The target is the anti-sigma factor antagonist from Chloroflexota.

Target sequence: MEMKTRLVDKVNIIDISGRLDANTVAPVAAWLEQMTTKPGCRVLVNLSETIFVDSTGLATLVQGMKRSQQHQGEIYLCGMRRSVYMTFELTRLDKAFTIFADEEHALKAFAK

Starting minibinder: PEEEPEEERRERRWNRMLEEMIKHQEETIEEFERELERAKDEEGRELLREWIKLLEDLIEVLEKLIAQ

In silico complex, binder last:
Amino acid sequence: MEMKTRLVDKVNIIDISGRLDANTVAPVAAWLEQMTTKPGCRVLVNLSETIFVDSTGLATLVQGMKRSQQHQGEIYLCGMRRSVYMTFELTRLDKAFTIFADEEHALKAFAK
Amino acid sequence: PEEEPEEERRERRWNRMLEEMIKHQEETIEEFERELERAKDEEGRELLREWIKLLEDLIEVLEKLIAQ
């Protein structure tokens, strides 16, 4: 797993490559905690290079969403491959998260 | 009566959302368990077992979020 972080137009972006699972989640969870405790945070999780997510990875994203809302912020997801999106559908997390096809759409939504 | 603090209202909305998701996840597990009883293909059976485990693990974590 690799992660890259960026700041674009006041949106903190994390690009997750590979597996987001119990063995790889710790640095992502730490970064999300740091970003989502900031008042009015704007966080984008770019999953375009993510090939697999397990229950620990999903739970980490849910915790980030809860923290962002507690601080009047937002977290969006984007770029999921079909296999990863099916995991969100299976768990009904596709109904809980705001999900975009790609980063461009997510960034436009933050700008509104 | 005094208005409930906004933080407590927000927490209750979160808990209701999580409870609804858990309910749907439990229903999905039951459906997969029924399918597992019918499945004869070992690869299909393994996939169903892995999806059930994913849902069970997720429910456990979500229940802890509600308990906080």
């Amino acid at each position: 797993m690799e992660m890259k972080t960026r700041l674009v137009d006041k949106v903190n972006i994390i690009d997750i490559s590979g597996r987001l699972d119990a063995n790889t989640v710790a640095p992502v969870a730490a970064w999300l905690e740091q970003m989502t405790t900031k008042p009015g945070c704007r966080v984008l999780v770019n999953l375009s290079e993510t090939i697999f997510v397990d229950s620990t990875g999903l739970a980490t994203l849910v915790q980030g969403m809860k923290r962002s809302q507690q601080h009047q912020g937002e977290i969006y997801l984007c770029g999921m491959r079909r296999s990863v999106y099916m995991t969100f559908e299976l768990t009904r997390l596709d109904k809980a998260f705001t999900i975009f096809a790609d980063e461009e759409h997510a960034l436009k939504a933050f700008a509104k | 009566p005094e208005e409930e603090p906004e933080e407590e209202r927000r927490e209750r909305r979160w808990n209701r959302m999580l409870e609804e998701m858990i309910k749907h996840q439990e229903e999905t597990i039951e459906e997969f368990e029924r399918e597992l009883e019918r499945a004869k293909d070992e690869e299909g059976r393994e996939l169903l077992r892995e999806w059930i485990k994913l849902l069970e693990d997720l429910i456990e974590v979500l229940e802890k979020l509600i308990a906080q």

Nothing here has been assayed; all structures and effects on binding are a model's predictions.

Round 1 tries L55->M, at a helix 2 leucine resting against the target's T91. The mutation has no real effect on predicted binding. Methionine meets the target's L90 instead, apparently an even trade, and the starting design remains the parent, the best so far.

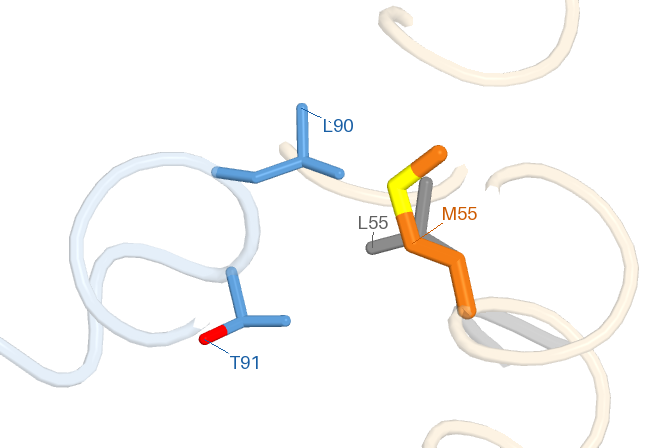
L55->M beside target L90 and T91, with the old side chain gray, the new one orange and target residues blue. Throughout, dashed lines are the polar contacts of just the one model drawn; the description keeps to bonds found in a majority of the models.

Round 2 is E11->R, in helix 1, where the glutamate forms a salt bridge with target K66. According to the model, binding is essentially unaffected, and the parent stays. Arginine finds no lasting partner, which suggests the bridge is worth little.

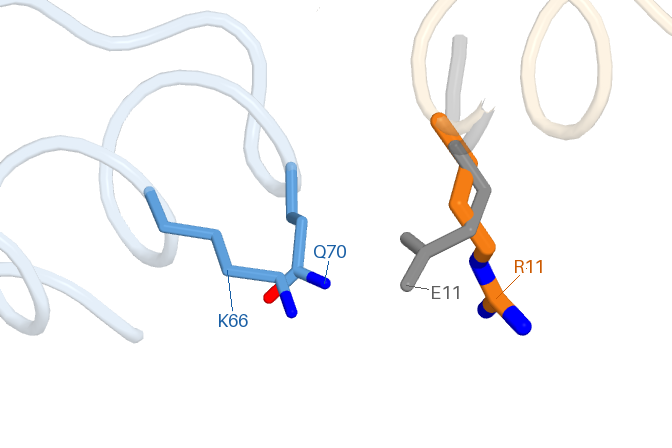
E11->R with target K66 and Q70.

Round 3 makes R10->Q, at an arginine that grazes target Q69, Q70 and Q72. The variant keeps its predicted affinity and isn't adopted. Glutamine brushes only Q69, so there is probably little at stake on this edge.

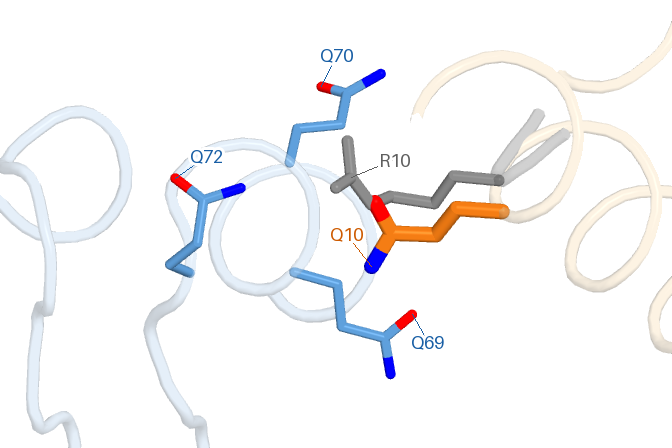
R10->Q near target Q69, Q70 and Q72.

Round 4 tries L55->V, again at the leucine against target T91. This sharply weakens predicted binding and is dropped. The model can't place the binder reliably, so contacts offer no explanation. Valine branches close to the backbone, which may suit this helical site poorly.

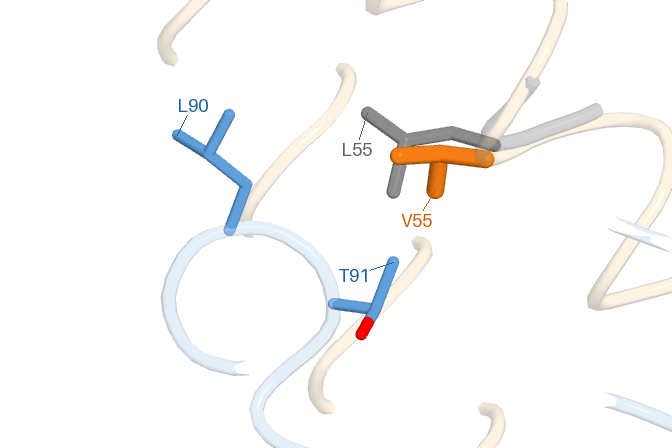
L55->V with target L90 and T91.

Round 5 is V61->K, at a helix 2 valine touching target A59. In the model, this greatly increases binding, and the variant becomes the parent. Lysine retains A59, reaches target S55 and T56, and hydrogen-bonds to S55. Its long hydrocarbon stem likely replaces valine's packing while delivering an amine to a hydroxyl-bearing patch.

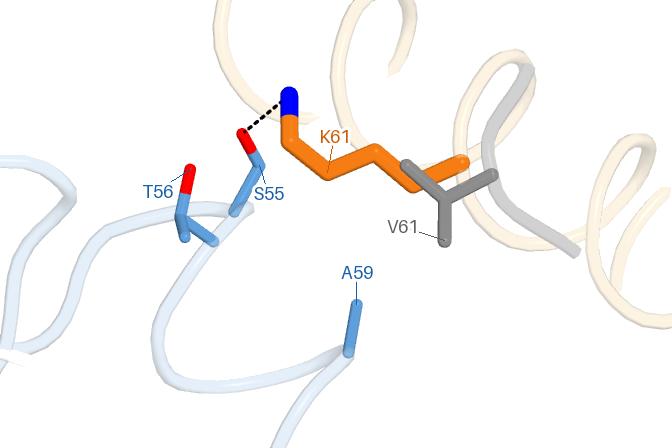
V61->K beside target S55, T56 and A59.

Round 6 combines W14->D + H24->Q + L58->Y + L62->K. On the target, W14 covers V62, M65, K66 and Q69, and H24 hydrogen-bonds to R92. The binder's L58 meets target L58, A59 and T91, and its L62 meets V62. The variant loses much of its predicted affinity and is discarded. No dependable pose emerges. Two charges and a bulky ring on a largely nonpolar face are plausible causes, though their effects can't be separated.

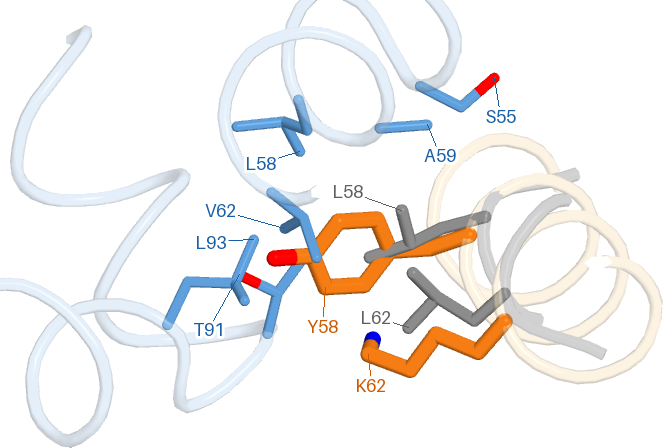
L58->Y + L62->K overlaid on the parent's pose, with target S55, L58, A59, V62, T91 and L93.

Round 7 is H24->F + W51->Y + L55->S + D57->G. H24 hydrogen-bonds to target R92, W51 lies on target L90, L55 spans L90 and T91, and D57 skims target S55. The set strongly weakens modelled binding and is dropped. Both new rings keep their partners, but the R92 hydrogen bond goes and the new serine holds no contact. Glycine may also loosen the helix.

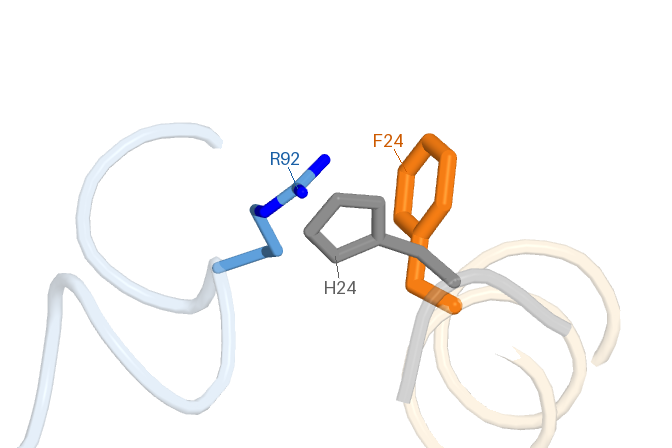
H24->F beside target R92.

Round 8 makes W14->M + M21->L + Q25->N + W51->R. W14 covers target V62, M65, K66 and Q69, and M21 meets target L93 and A96. Q25 hydrogen-bonds to the target backbone at T91, and W51 lies on L90. The model predicts increased binding, making this the new parent.

M14 retains all but V62, L21 sits against target R92 and L93, N25 preserves the backbone bond, and R51 still meets L90. Elsewhere, the binder's R10 and M17 reach target Q72 and A96 respectively, and its N15 hydrogen-bonds to K66 as the E11 bridge disappears. Trimmer side chains may let helix 1 settle more snugly, but no single mutation can take the credit.

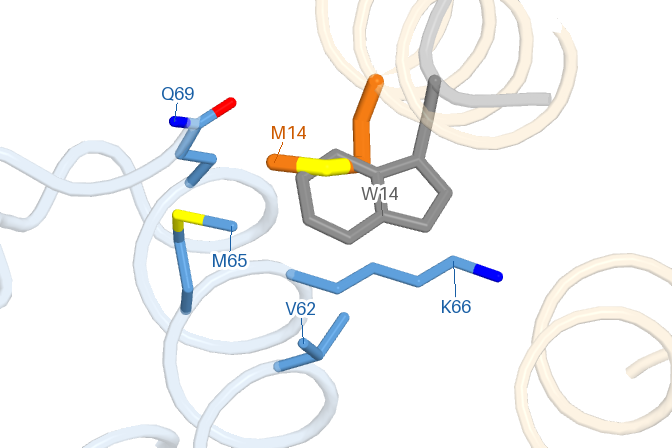
W14->M with target V62, M65, K66 and Q69.

Round 9 tries E11->R + L55->S + D57->G + L65->M. E11 grazes target K66 and Q70, L55 spans target L90 and T91, and D57 skims target S55. L65 rests on target V62 and Q63, with a backbone hydrogen bond to K66. The variant keeps about the same predicted affinity, so the parent stands. M65 adds target A59, while R11 and the new serine hold no contacts. L55->S + D57->G also appeared in round 7, so any cost seems to depend on the surrounding residues.

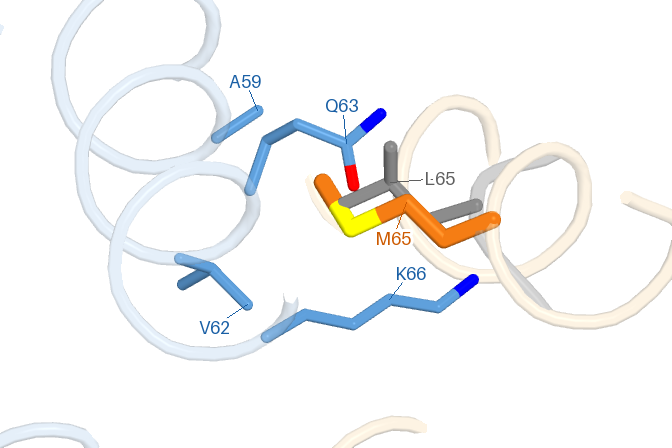
L65->M with target A59, V62, Q63 and K66.

Round 10 is E7->Q + R51->L + K61->R + I66->T. E7 and I66 lightly touch target Q70 and K66 respectively, R51 meets target L90, and K61 bonds to target S55. Together the mutations weaken predicted binding and aren't kept. R61 bonds to target T56 instead, L51 hardly reaches L90, and T66 loses contact. These shifts may outweigh Q7's new hydrogen bonds to target Q70 and Q72.

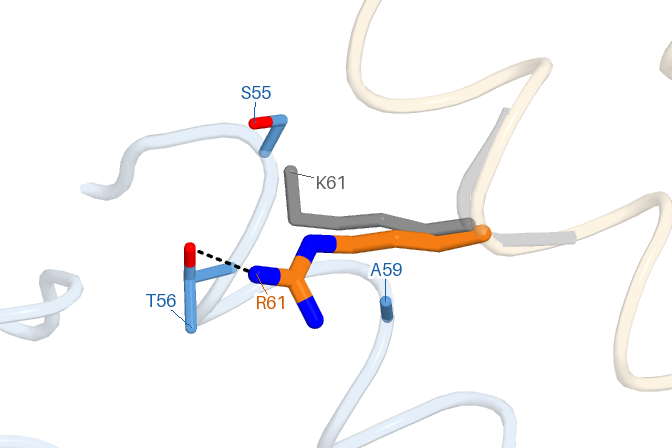
K61->R beside target S55, T56 and A59.

Round 11 makes E50->A, at a helix 2 glutamate with no stable target contact. By the model's account, binding is unaffected, and the parent stays. Alanine doesn't engage the target either, which is probably why.

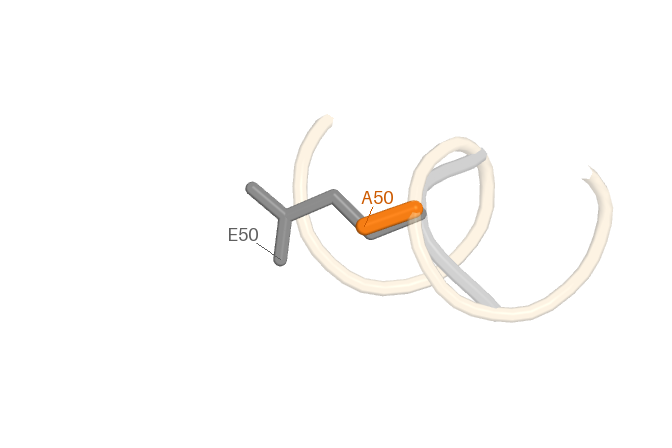
E50->A, with no target residue close enough to draw.

Round 12 tries E27->R, at a helix 1 glutamate that also lacks a target partner. The variant keeps its computed affinity and isn't adopted. R27 stays clear of the target, and a hydrogen bond from the binder's H24 to target R92 brings no evident benefit.

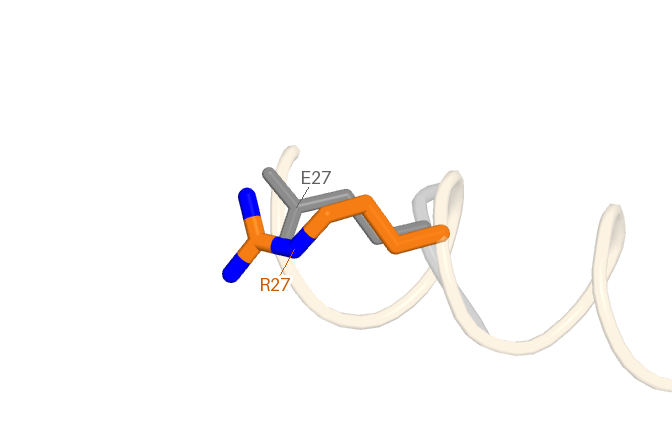
E27->R, with no target residue in drawing range.

Round 13 combines M17->L + R51->S + L62->Q + I66->Q. The first three sit against target A96, L90 and V62 respectively, while I66 brushes target K66. The combination severely weakens predicted binding and is dropped. L17 holds A96, but Q62 leaves V62, S51 scarcely reaches L90, and K61 loses its bond to target S55. Putting polar groups against hydrophobic patches is the likely problem.

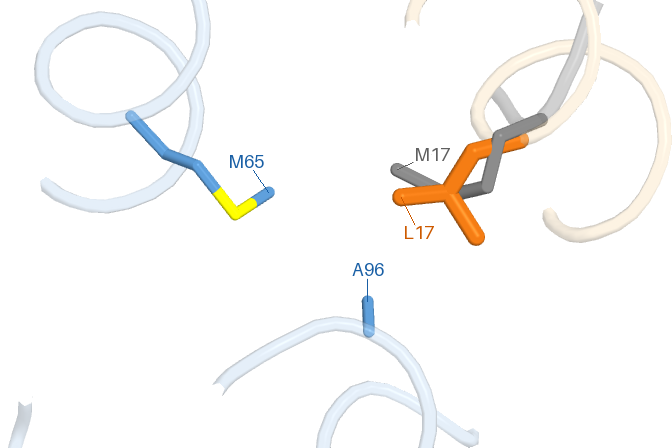
M17->L with target M65 and A96.

Round 14 is M14->Y + L18->I + L21->D + N25->I. M14 lies along target M65, K66 and Q69, L18 on target V62, and L21 on target R92 and L93, while N25 bonds to the T91 backbone. The model shows a large decrease in binding, so the parent stays. Y14 loses K66, I18 only skims V62, D21 disengages, and I25 touches T91 without the bond. Lost nonpolar packing and an unpartnered backbone group could both contribute.

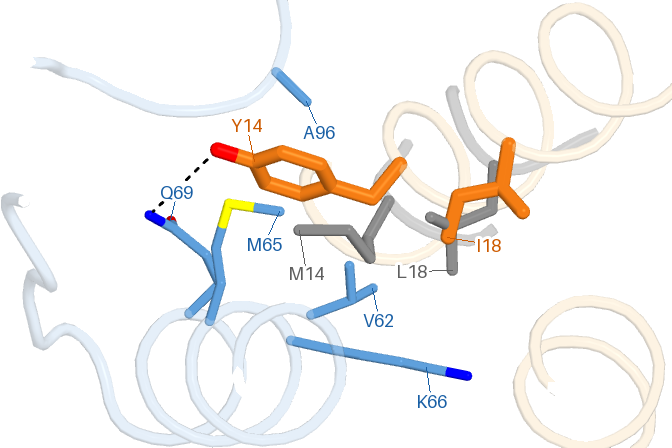
M14->Y + L18->I with target V62, M65, K66, Q69 and A96.

Round 15 makes E11->A + M14->L + L55->F + K61->N. E11 grazes target K66 and Q70, M14 covers target M65, K66 and Q69, L55 spans target L90 and T91, and K61 engages target S55, T56 and A59. The variant loses a great deal of predicted affinity and is set aside. F55 keeps both partners and A11 has none, while L14 retains only K66 and N61 only A59. Reduced reach at 14 and 61 may be responsible.

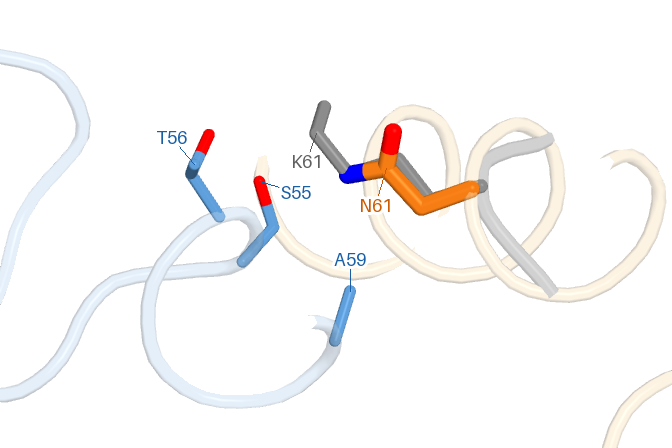
K61->N beside target S55, T56 and A59.

Round 16 tries R10->K + N15->V + L18->E + Q68->E. R10 leans on target Q72, N15 hydrogen-bonds to target K66, L18 meets target V62, and Q68 brushes target Q63. This weakens modelled binding and isn't kept. K10 bonds to Q72 and E18 forms a salt bridge with K66, but V15 has no partner and K61 loses its hydrogen bond. The new bridge apparently can't repay those losses plus the missing V62 packing.

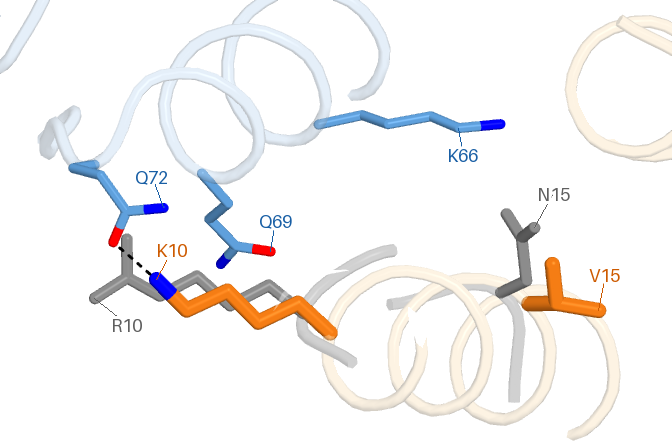
R10->K + N15->V with target K66, Q69 and Q72.

Round 17 takes M17->L alone, at the methionine on target A96. The model finds binding essentially unchanged, and the parent stays. Leucine keeps A96, suggesting round 13's decline involves the other mutations. The binder regains E11's salt bridge but loses the N15 and K61 hydrogen bonds and L18's packing, so none of those three contacts looks indispensable.

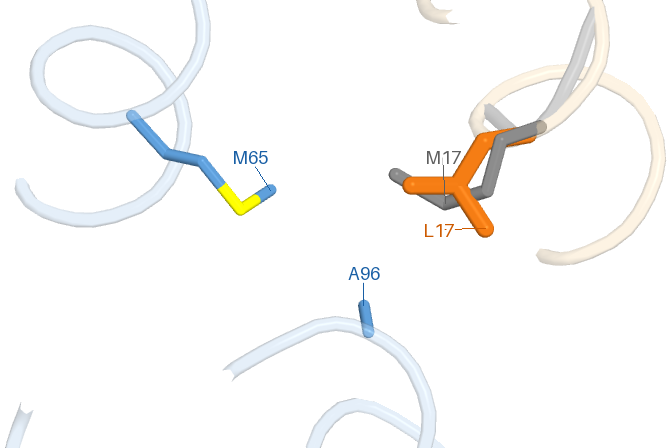
M17->L beside target M65 and A96.

Round 18 is L21->M + R51->M + L54->S + L62->Y. L21 meets target R92 and L93, R51 target L90, L54 target D54, S55 and T91, and L62 target V62. The variant's predicted affinity falls steeply, and it is discarded. M21 keeps only L93, M51 and S54 make just glancing contact, and Y62 stays on V62. Serine probably leaves a gap, and tyrosine may crowd its site.

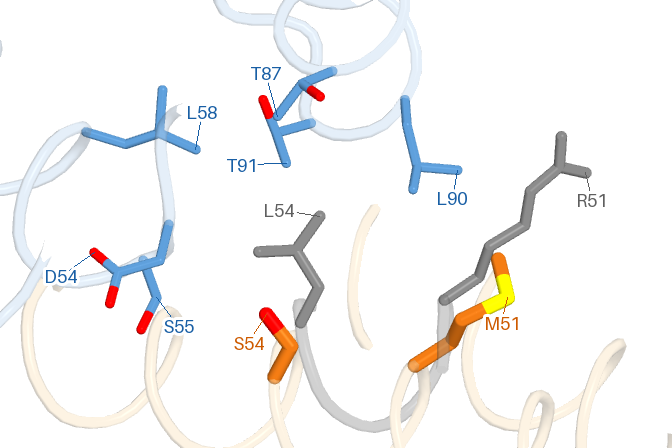
L54->S + R51->M with target D54, S55, L58, T87, L90 and T91.

Round 19 combines E7->D + R51->F + L58->A + L65->G. E7 skims target Q70 and R51 meets target L90. The binder's L58 rests on target L58 and T91, and its L65 on V62 and Q63. These mutations drastically weaken predicted binding and are dropped. There is no trustworthy pose to inspect, but stripping two leucines plausibly hollows out the interface.

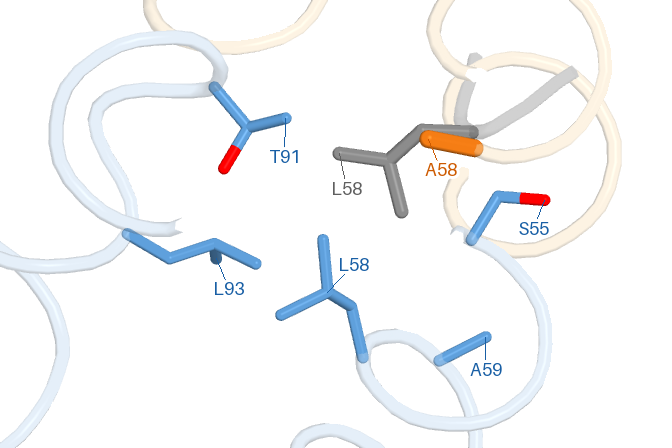
L58->A with target S55, L58, A59, T91 and L93.

The best design overall comes from round 8. It carries W14->M + M21->L + Q25->N + W51->R + V61->K and is predicted to bind far better than the start.

Final sequence: PEEEPEEERRERRMNRMLEELIKHNEETIEEFERELERAKDEEGRELLRERIKLLEDLIEKLEKLIAQ

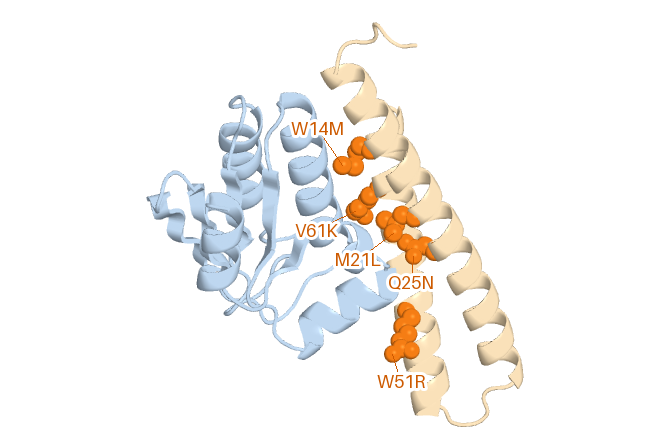
The final complex, with the target pale blue, the binder pale orange and side chains that differ from the start as orange spheres.

Against this target, the predictions favor two helices presenting a leucine-rich face. Binder L54 and L58 cover the area around target T91, L18, L62 and L65 gather around target V62, and L21 meets target R92 and L93. The evidence for these comes from combined mutations, with methionine tolerated at 65 in one set.

Beside that face, the clearest single gain is lysine at binder 61, reaching target S55 and T56. The favored combination also has methionine at 14 along target M65, K66 and Q69, an amide at 25 for the target's T91 backbone, and a long side chain such as arginine at 51 over target L90. Position 55 accepts leucine or methionine, while the single changes at 10, 11, 17, 27 and 50 matter little.

The predictions disfavor valine at 55 and combinations that put charged, polar or tiny residues in place of the six core leucines. Extra salt bridges or hydrogen bonds at the rim don't appear to make up for lost packing.